Scientist: The target is a DUF6514 family protein from Eubacteriales, possibly just one domain of it: MIRYRAEKRTFQAENATPYESYCLSCERNGTLILQIADLSFSGPSVEQLAEQCNRLGLSPLHLRDVAEDFLAQGLSDGTPL

The starting binder is a nanobody, numbered sequentially along its chain: QVQLVESGGGSVQAGGSLRLSCAASGNTDSIDYKGWFRQGPGKEREGVASIDIDDGSTYYTDSVKGRFTISQDNAKNTIYLQMNSLKPEDTAMYFCAGLVEDPGSGEYDNAETYWGRGTQVTVSS

The two are predicted to dock like this:
Amino acid sequence: MIRYRAEKRTFQAENATPYESYCLSCERNGTLILQIADLSFSGPSVEQLAEQCNRLGLSPLHLRDVAEDFLAQGLSDGTPL
Amino acid sequence: QVQLVESGGGSVQAGGSLRLSCAASGNTDSIDYKGWFRQGPGKEREGVASIDIDDGSTYYTDSVKGRFTISQDNAKNTIYLQMNSLKPEDTAMYFCAGLVEDPGSGEYDNAETYWGRGTQVTVSS
Repeated sequence: MIRYRAEKRTFQAENATPYESYCLSCERNGTLILQIADLSFSGPSVEQLAEQCNRLGLSPLHLRDVAEDFLAQGLSDGTPL
Repeated sequence: QVQLVESGGGSVQAGGSLRLSCAASGNTDSIDYKGWFRQGPGKEREGVASIDIDDGSTYYTDSVKGRFTISQDNAKNTIYLQMNSLKPEDTAMYFCAGLVEDPGSGEYDNAETYWGRGTQVTVSS
């Protein structure tokens, strides 16, 4: 069973203060198989995307394109990052 | 390395049908999902259909449900896309892709997705 969920992680760019951001995780039978890292500072936005992916039964093959569309849409809506 | 080669593209009138094939060669045992993407004129690439190689489960984008069917012949390392009731908006370069799952390192990169060179499908009014 493929499931998507939002996951908060800590990131650190070279010579920068660590920060938290949300990732979109893809699991097969509870095992993480793919993750789009550092997707958005907004937990609710990534949670909504994960819920949509689950509702659609999205294949892992298409996950990256869906994440790229989310980023493009978020930028056009004025969402940071 | 994995090589993916598409075939079966061409031109048809609206309402027609085409069958695309994608043959995989090389170290194909590691591929977990295969499927189709398309990119139309002036549009971003979009997913079309995919199949889980192990259990045969399928996924379709909403715009092709009921018209397109993905299938596999594992003995030939080949997947197919049967496209029926074609519409002008289905006009696109169609790409075969294969995904090797990341074992959970927490980072993801595109090196684990293999792409074919594409085959053109043109649907005229």

Colleague: All structures and changes in binding here come from a computational model, with nothing measured at the bench.

Scientist: The first round pairs the binder swaps Gly35→Met in CDR1 and Ala97→Ile in CDR3. Both original residues just graze the target's Leu61. What happens?

Colleague: The pair is predicted to be strongly deleterious, and the model cannot place the binder reliably. Larger side chains may crowd Leu61, though the two effects can't be separated.

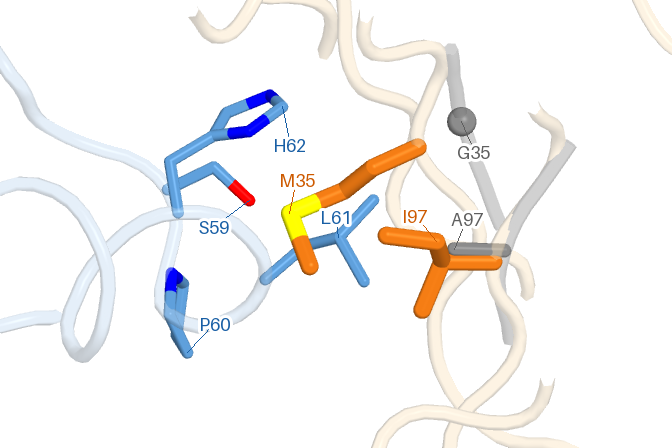
Gly35→Met and Ala97→Ile overlaid on the earlier pose near target Leu61 and His62, with old side chains gray, new ones orange and target residues blue. Throughout, dashed lines are the polar contacts of just the one model drawn; the discussion ignores those that don't recur across predictions.

Scientist: What about Asp52→Ile in CDR2, where the aspartate lightly touches the target's Arg28?

Colleague: It underperforms in silico. The isoleucine only brushes target Ile2 and Arg28. Added contacts from binder Tyr33 and Ser50 apparently don't make up for losing a negative charge near the arginine.

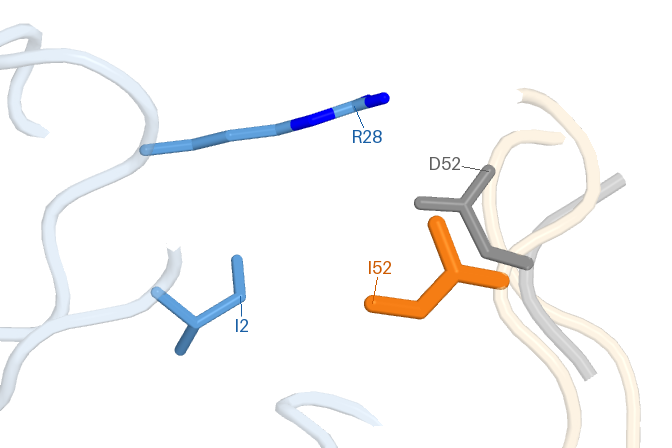
Asp52→Ile with target Ile2 and Arg28.

Scientist: Tyr108 in CDR3 rests against the target's Gln35. How does Tyr108→His do?

Colleague: It is predicted to be neutral, so the starting design remains the incumbent. The histidine makes no consistent contact, suggesting that the tyrosine's contact is worth little here.

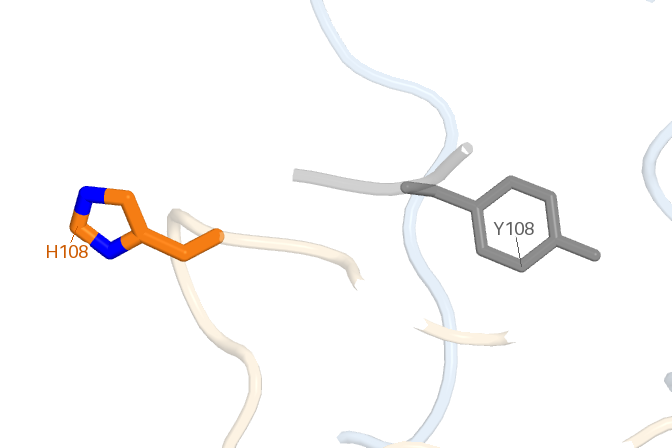
Tyr108→His, with the old binder overlaid on the new pose and no target residue close enough to draw.

Scientist: And Tyr33→Pro, replacing the CDR1 ring that lies against the target's Pro60?

Colleague: That is far inferior by the score, with no dependable pose. Proline removes the aromatic surface and restricts the backbone, and either could be responsible.

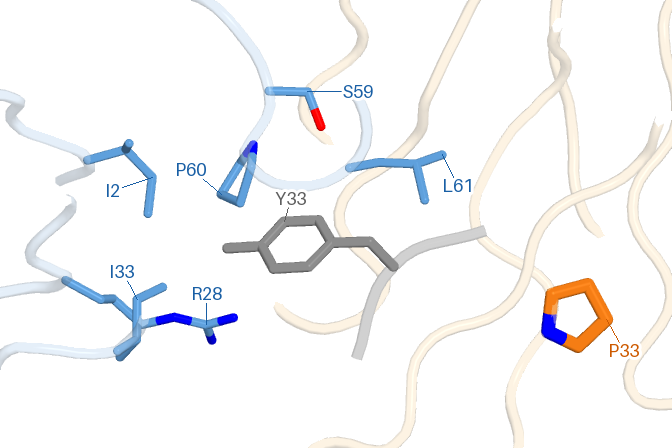
Tyr33→Pro overlaid on the earlier pose, near target Ile33 and Pro60.

Scientist: Next come Asp54→Glu in CDR2, with Gly106→Glu and Tyr108→Gln in CDR3. Asp54 skims the target's Arg28, Gly106 has no regular partner, and Tyr108 meets the target's Gln35.

Colleague: Together they are level with the incumbent by the score, and aren't kept. Glu54 forms a salt bridge with Arg28, Glu106 makes a hydrogen bond involving backbone to target Arg9, and Gln108 loses contact. Gains and losses may cancel, or all may be minor.

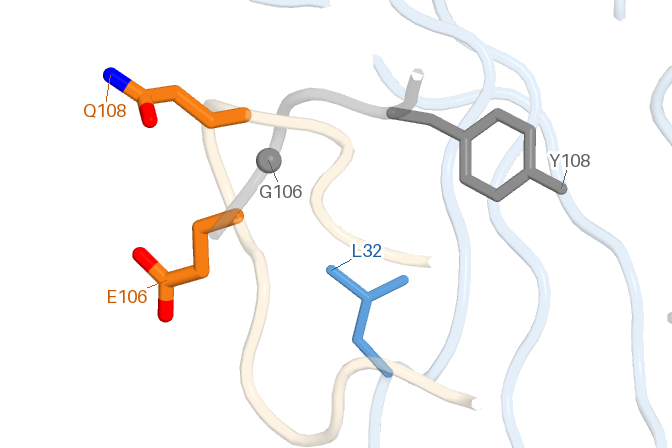
Tyr108→Gln and Gly106→Glu near target Leu32, with the old binder overlaid on the new pose.

Scientist: Suppose the free Gly106 and the Gln35-contacting Tyr108 change differently, as Gly106→Tyr and Tyr108→Lys?

Colleague: The variant underperforms in silico. Tyr106 only grazes target Leu32 and Gln35, and Lys108 hardly reaches Gln35. A snug contact seems to be traded for loose ones.

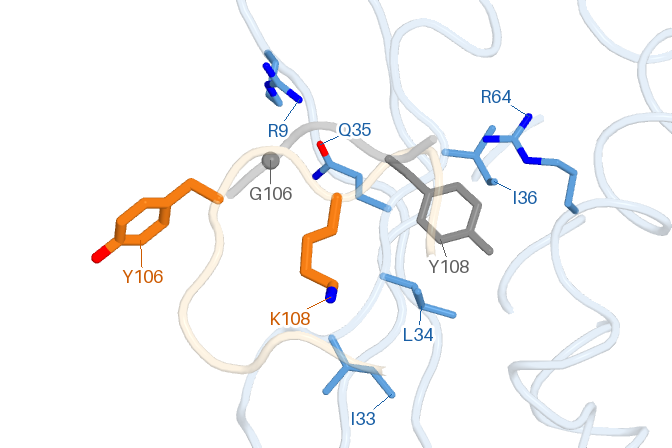
Tyr108→Lys and Gly106→Tyr with target Arg9, Leu34 and Gln35.

Scientist: How about Gly35→Arg, Asp52→Glu and, in CDR3, Gly98→Leu? Both glycines lie lightly against the target's Leu61, and Asp52 against its Arg28.

Colleague: The predicted effect is severely deleterious, and no trustworthy pose emerges. I suspect the bulk added beside Leu61, but no single swap can be blamed.

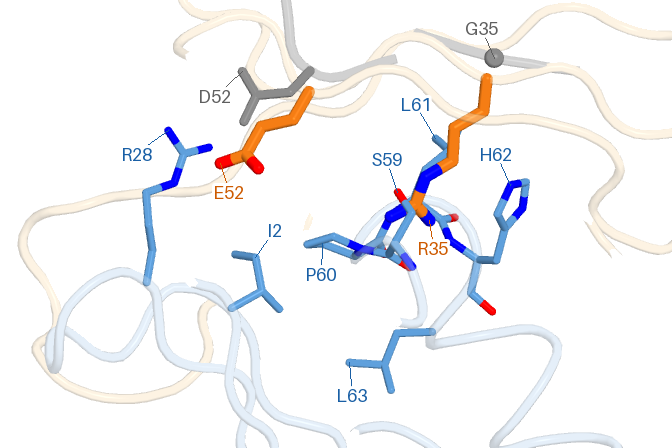
Gly35→Arg and Asp52→Glu overlaid on the earlier pose, near target Arg28 and Leu61.

Scientist: Then Tyr33→Thr, Tyr108→Phe and Asn110→Ile. The tyrosines contact target Pro60 and Gln35 respectively, while Asn110 in CDR3 has no stable partner.

Colleague: This set is inferior by the score, and the binder docks differently. Phe108 lies along target Gln12, Ala13 and Glu14, and Thr33 brushes Gln12. Ile110 contacts target Thr10 and Phe11, with a backbone hydrogen bond to Arg9. Losing the ring on Pro60 may have loosened the original pose.

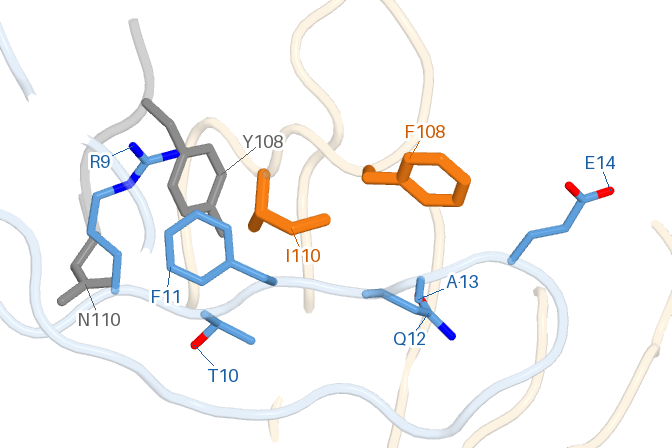
Tyr108→Phe and Asn110→Ile with target Arg9 through Glu14, the old binder overlaid on the new pose.

Scientist: In CDR3, Asp102 just reaches the target's Ile33, and Pro103 its Leu32. What do Asp102→Leu and Pro103→Asp do?

Colleague: They underperform badly in silico, leaving the pose uncertain. Such faint contacts don't explain it, though the original pair may help shape the loop.

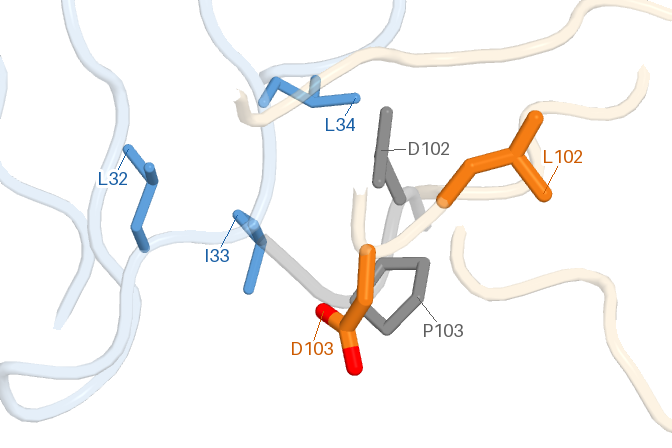
Asp102→Leu and Pro103→Asp overlaid on the earlier pose, near target Leu32, Ile33 and Leu34.

Scientist: What about Gly35→Ala alone, at the glycine grazing the target's Leu61?

Colleague: It is predicted to be strongly deleterious, again without a credible pose. Even a methyl group seems too much, which fits the methionine and arginine variants. Either Leu61 needs the space, or the binder needs glycine's backbone freedom.

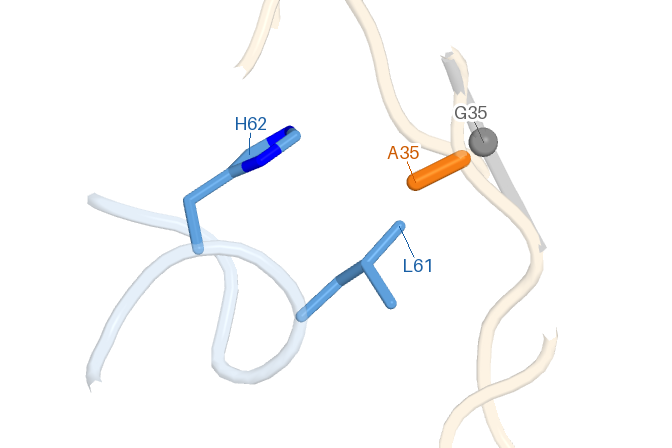
Gly35→Ala overlaid on the earlier pose, beside target Leu61 and His62.

Scientist: Glu101 in CDR3 forms a salt bridge with the target's Arg28 and leans on its Ile33. How does Glu101→Ile fare?

Colleague: It outperforms the incumbent in silico and takes its place. The salt bridge goes, while the Ile33 contact stays. A hydrophobic side chain probably suits that neighbor better, and exposed salt bridges often contribute little because water competes for the charges.

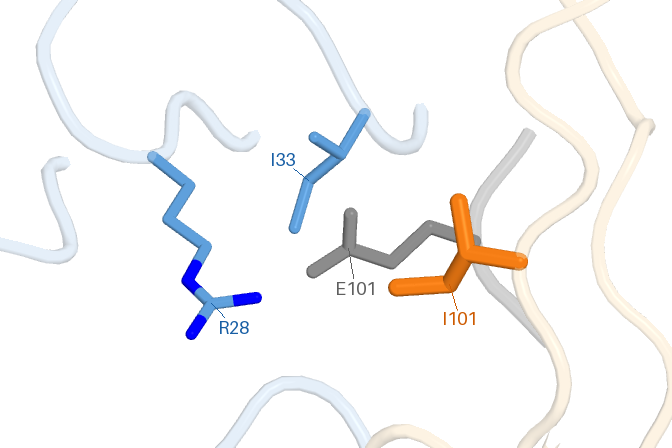
Glu101→Ile with target Arg28 and Ile33.

Scientist: Now Ser50→Lys in CDR2. The serine hydrogen-bonds to the target's Ser59 and nestles against its Leu61 and His62.

Colleague: By the score, it is far inferior, and the binder has no convincing placement. A long, charged side chain probably can't fit where a small hydroxyl does.

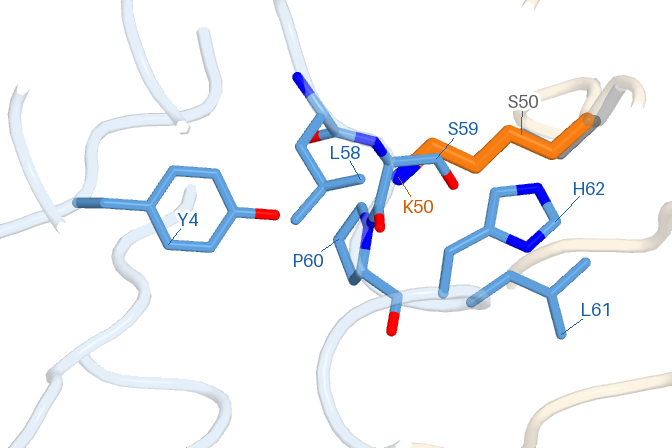
Ser50→Lys overlaid on the earlier pose, near target Ser59, Leu61 and His62.

Scientist: And Tyr59→Arg with Leu99→Asp? Tyr59 in CDR2 covers target Gly57, Leu58, Ser59 and His62, while Leu99 in CDR3 sits against target Pro60 and Leu61.

Colleague: They underperform heavily in silico, with no reliable pose. Both put a charge where an uncharged side chain was packed, which is likely costly, though their shares are unknown.

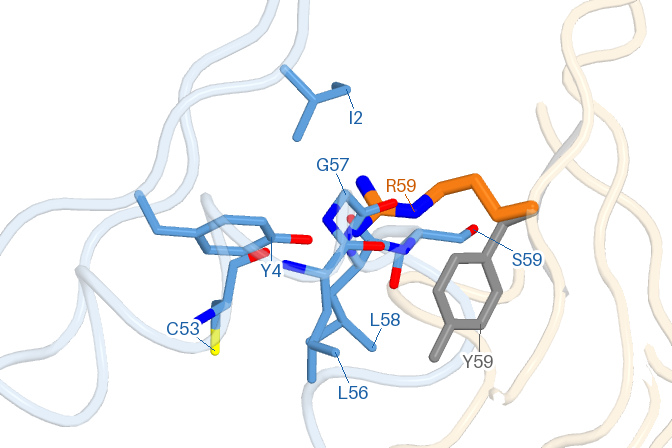
Tyr59→Arg overlaid on the earlier pose, near target Gly57, Leu58 and Ser59.

Scientist: The next round combines Asp32→Phe in CDR1 with Tyr108→His. Asp32 brushes the target's Arg28, and in this incumbent Tyr108 contacts target Arg9, Leu32 and Gln35.

Colleague: The combination is predicted to be deleterious. Phe32 lies against Arg28, and His108 keeps only Leu32. Contacts shift elsewhere too, with binder Phe37 leaving target Asp65 and binder Ser50 leaving target Leu61. Losing the acid may matter, but the histidine's earlier neutrality came in another background, so I can't single out Phe32.

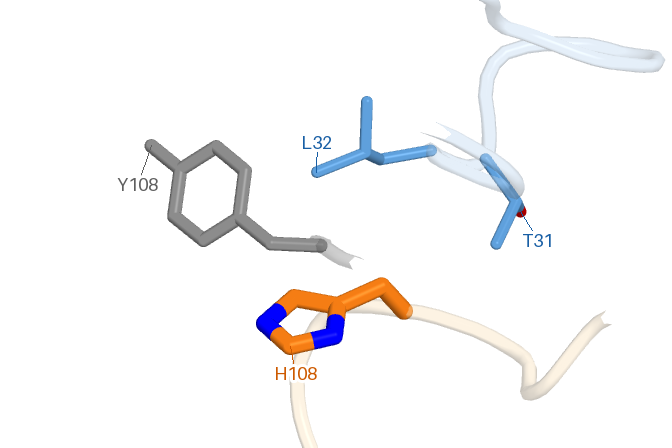
Tyr108→His near target Thr31 and Leu32, with the old binder overlaid on the new pose.

Scientist: What of Gly106→Val and Thr113→Tyr in CDR3? The glycine still has no steady partner, and the threonine skims the target's Leu61 and Arg64.

Colleague: This pair is superior by the score and becomes the incumbent, retaining Ile101. Val106 settles against target Leu32, Ile33 and Leu34, and its backbone hydrogen-bonds to that of target Gln35. Tyr113 rests on Leu61 and Arg64, and binder Glu107 gains a salt bridge with target Arg9. Valine plausibly suits this hydrophobic strand, while the ring extends coverage of the helix, but neither is isolated.

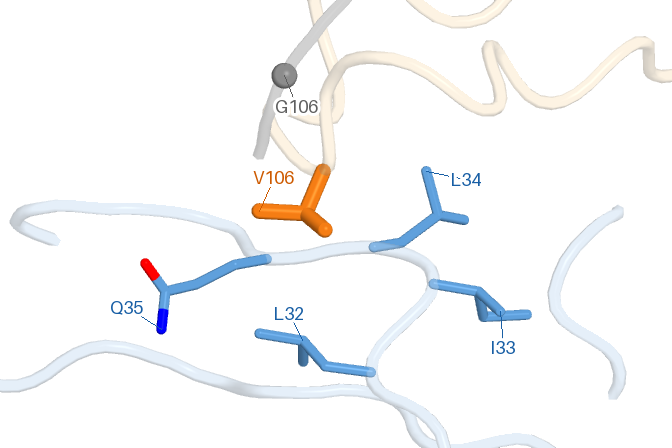
Gly106→Val with target Leu32 through Gln35, the old binder overlaid on the new pose.

Scientist: Then Tyr59→Phe, Glu107→Tyr and Tyr108→Ser. Tyr59 covers target Gly57 through Ser59 and His62, and Glu107 pairs with target Arg9. Tyr108 now contacts target Gln35, Ile36 and Arg64, with a hydrogen bond between its backbone and Gln35's.

Colleague: The trio is predicted to be beneficial and is carried forward. Phe59 keeps the same partners, so the hydroxyl looks dispensable. Tyr107 trades the salt bridge for packing against target Arg9, Leu32 and Gln35, while Ser108 disengages. Binder Val106 loses its backbone bond, but Asn110 gains a hydrogen bond to the backbone of target Ile33. The ring may be better placed at 107, though the credit can't be divided.

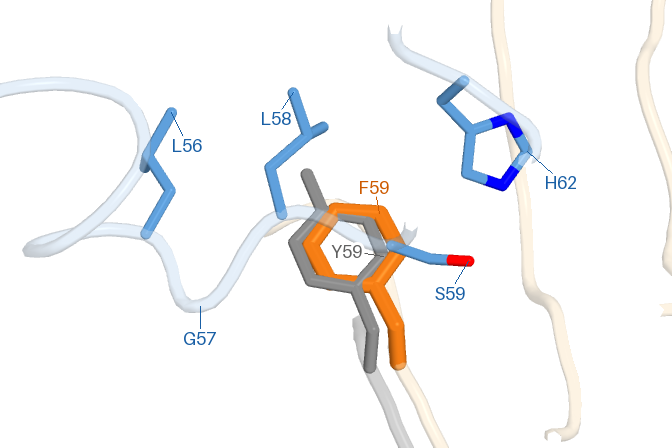
Tyr59→Phe with target Gly57, Leu58, Ser59 and His62.

Scientist: Which design is best overall?

Colleague: That last one, which carries Tyr59→Phe, Glu101→Ile, Gly106→Val, Glu107→Tyr, Tyr108→Ser and Thr113→Tyr. It is far superior to the start by the score, and its interface is confidently predicted: QVQLVESGGGSVQAGGSLRLSCAASGNTDSIDYKGWFRQGPGKEREGVASIDIDDGSTFYTDSVKGRFTISQDNAKNTIYLQMNSLKPEDTAMYFCAGLVIDPGSVYSDNAEYYWGRGTQVTVSS

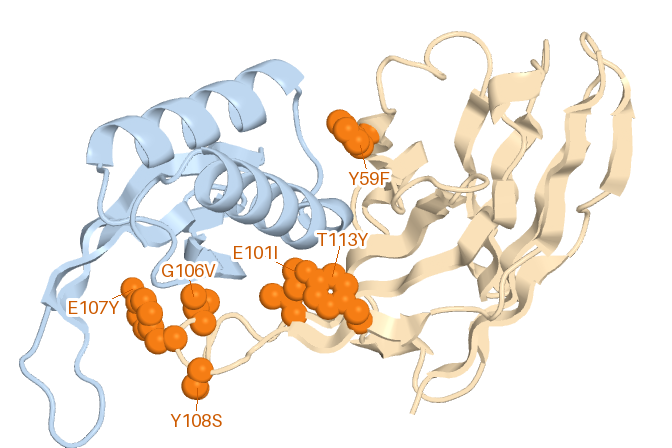
The final complex, with the target pale blue, the binder pale orange and side chains that differ from the start as orange spheres.

Scientist: So what does this target want from a binder?

Colleague: Around the target's Gly57 to His62, the predictions favor close, uncharged packing. That means aromatic rings at binder positions 33, 37 and 59, leucine at 99, a small hydrogen-bonding serine at 50, and glycine at 35. Binder Tyr113 extends this patch to target Arg64.

Along the target's Leu32 to Gln35 strand, they favor hydrophobic CDR3 side chains: Ile101, the only gain shown by a lone swap, together with Pro103, Val106 and aromatic Tyr107. Binder Asn110 bonds to the strand's backbone, and position 108 can be small in that setting.

Charge has its place elsewhere in the final model. Binder Asp52, Asp54 and Asp55 form salt bridges with target Arg28, and framework Arg45 pairs with target Asp65. Binder Glu44 sits near the like-charged target Asp69, but no round changes it.

The predictions argue against any side chain at 35, lysine at 50, and removing the ring at 33 or the acid at 52. They also disfavor charging 59 and 99 together, or replacing Asp102 and Pro103 with leucine and aspartate.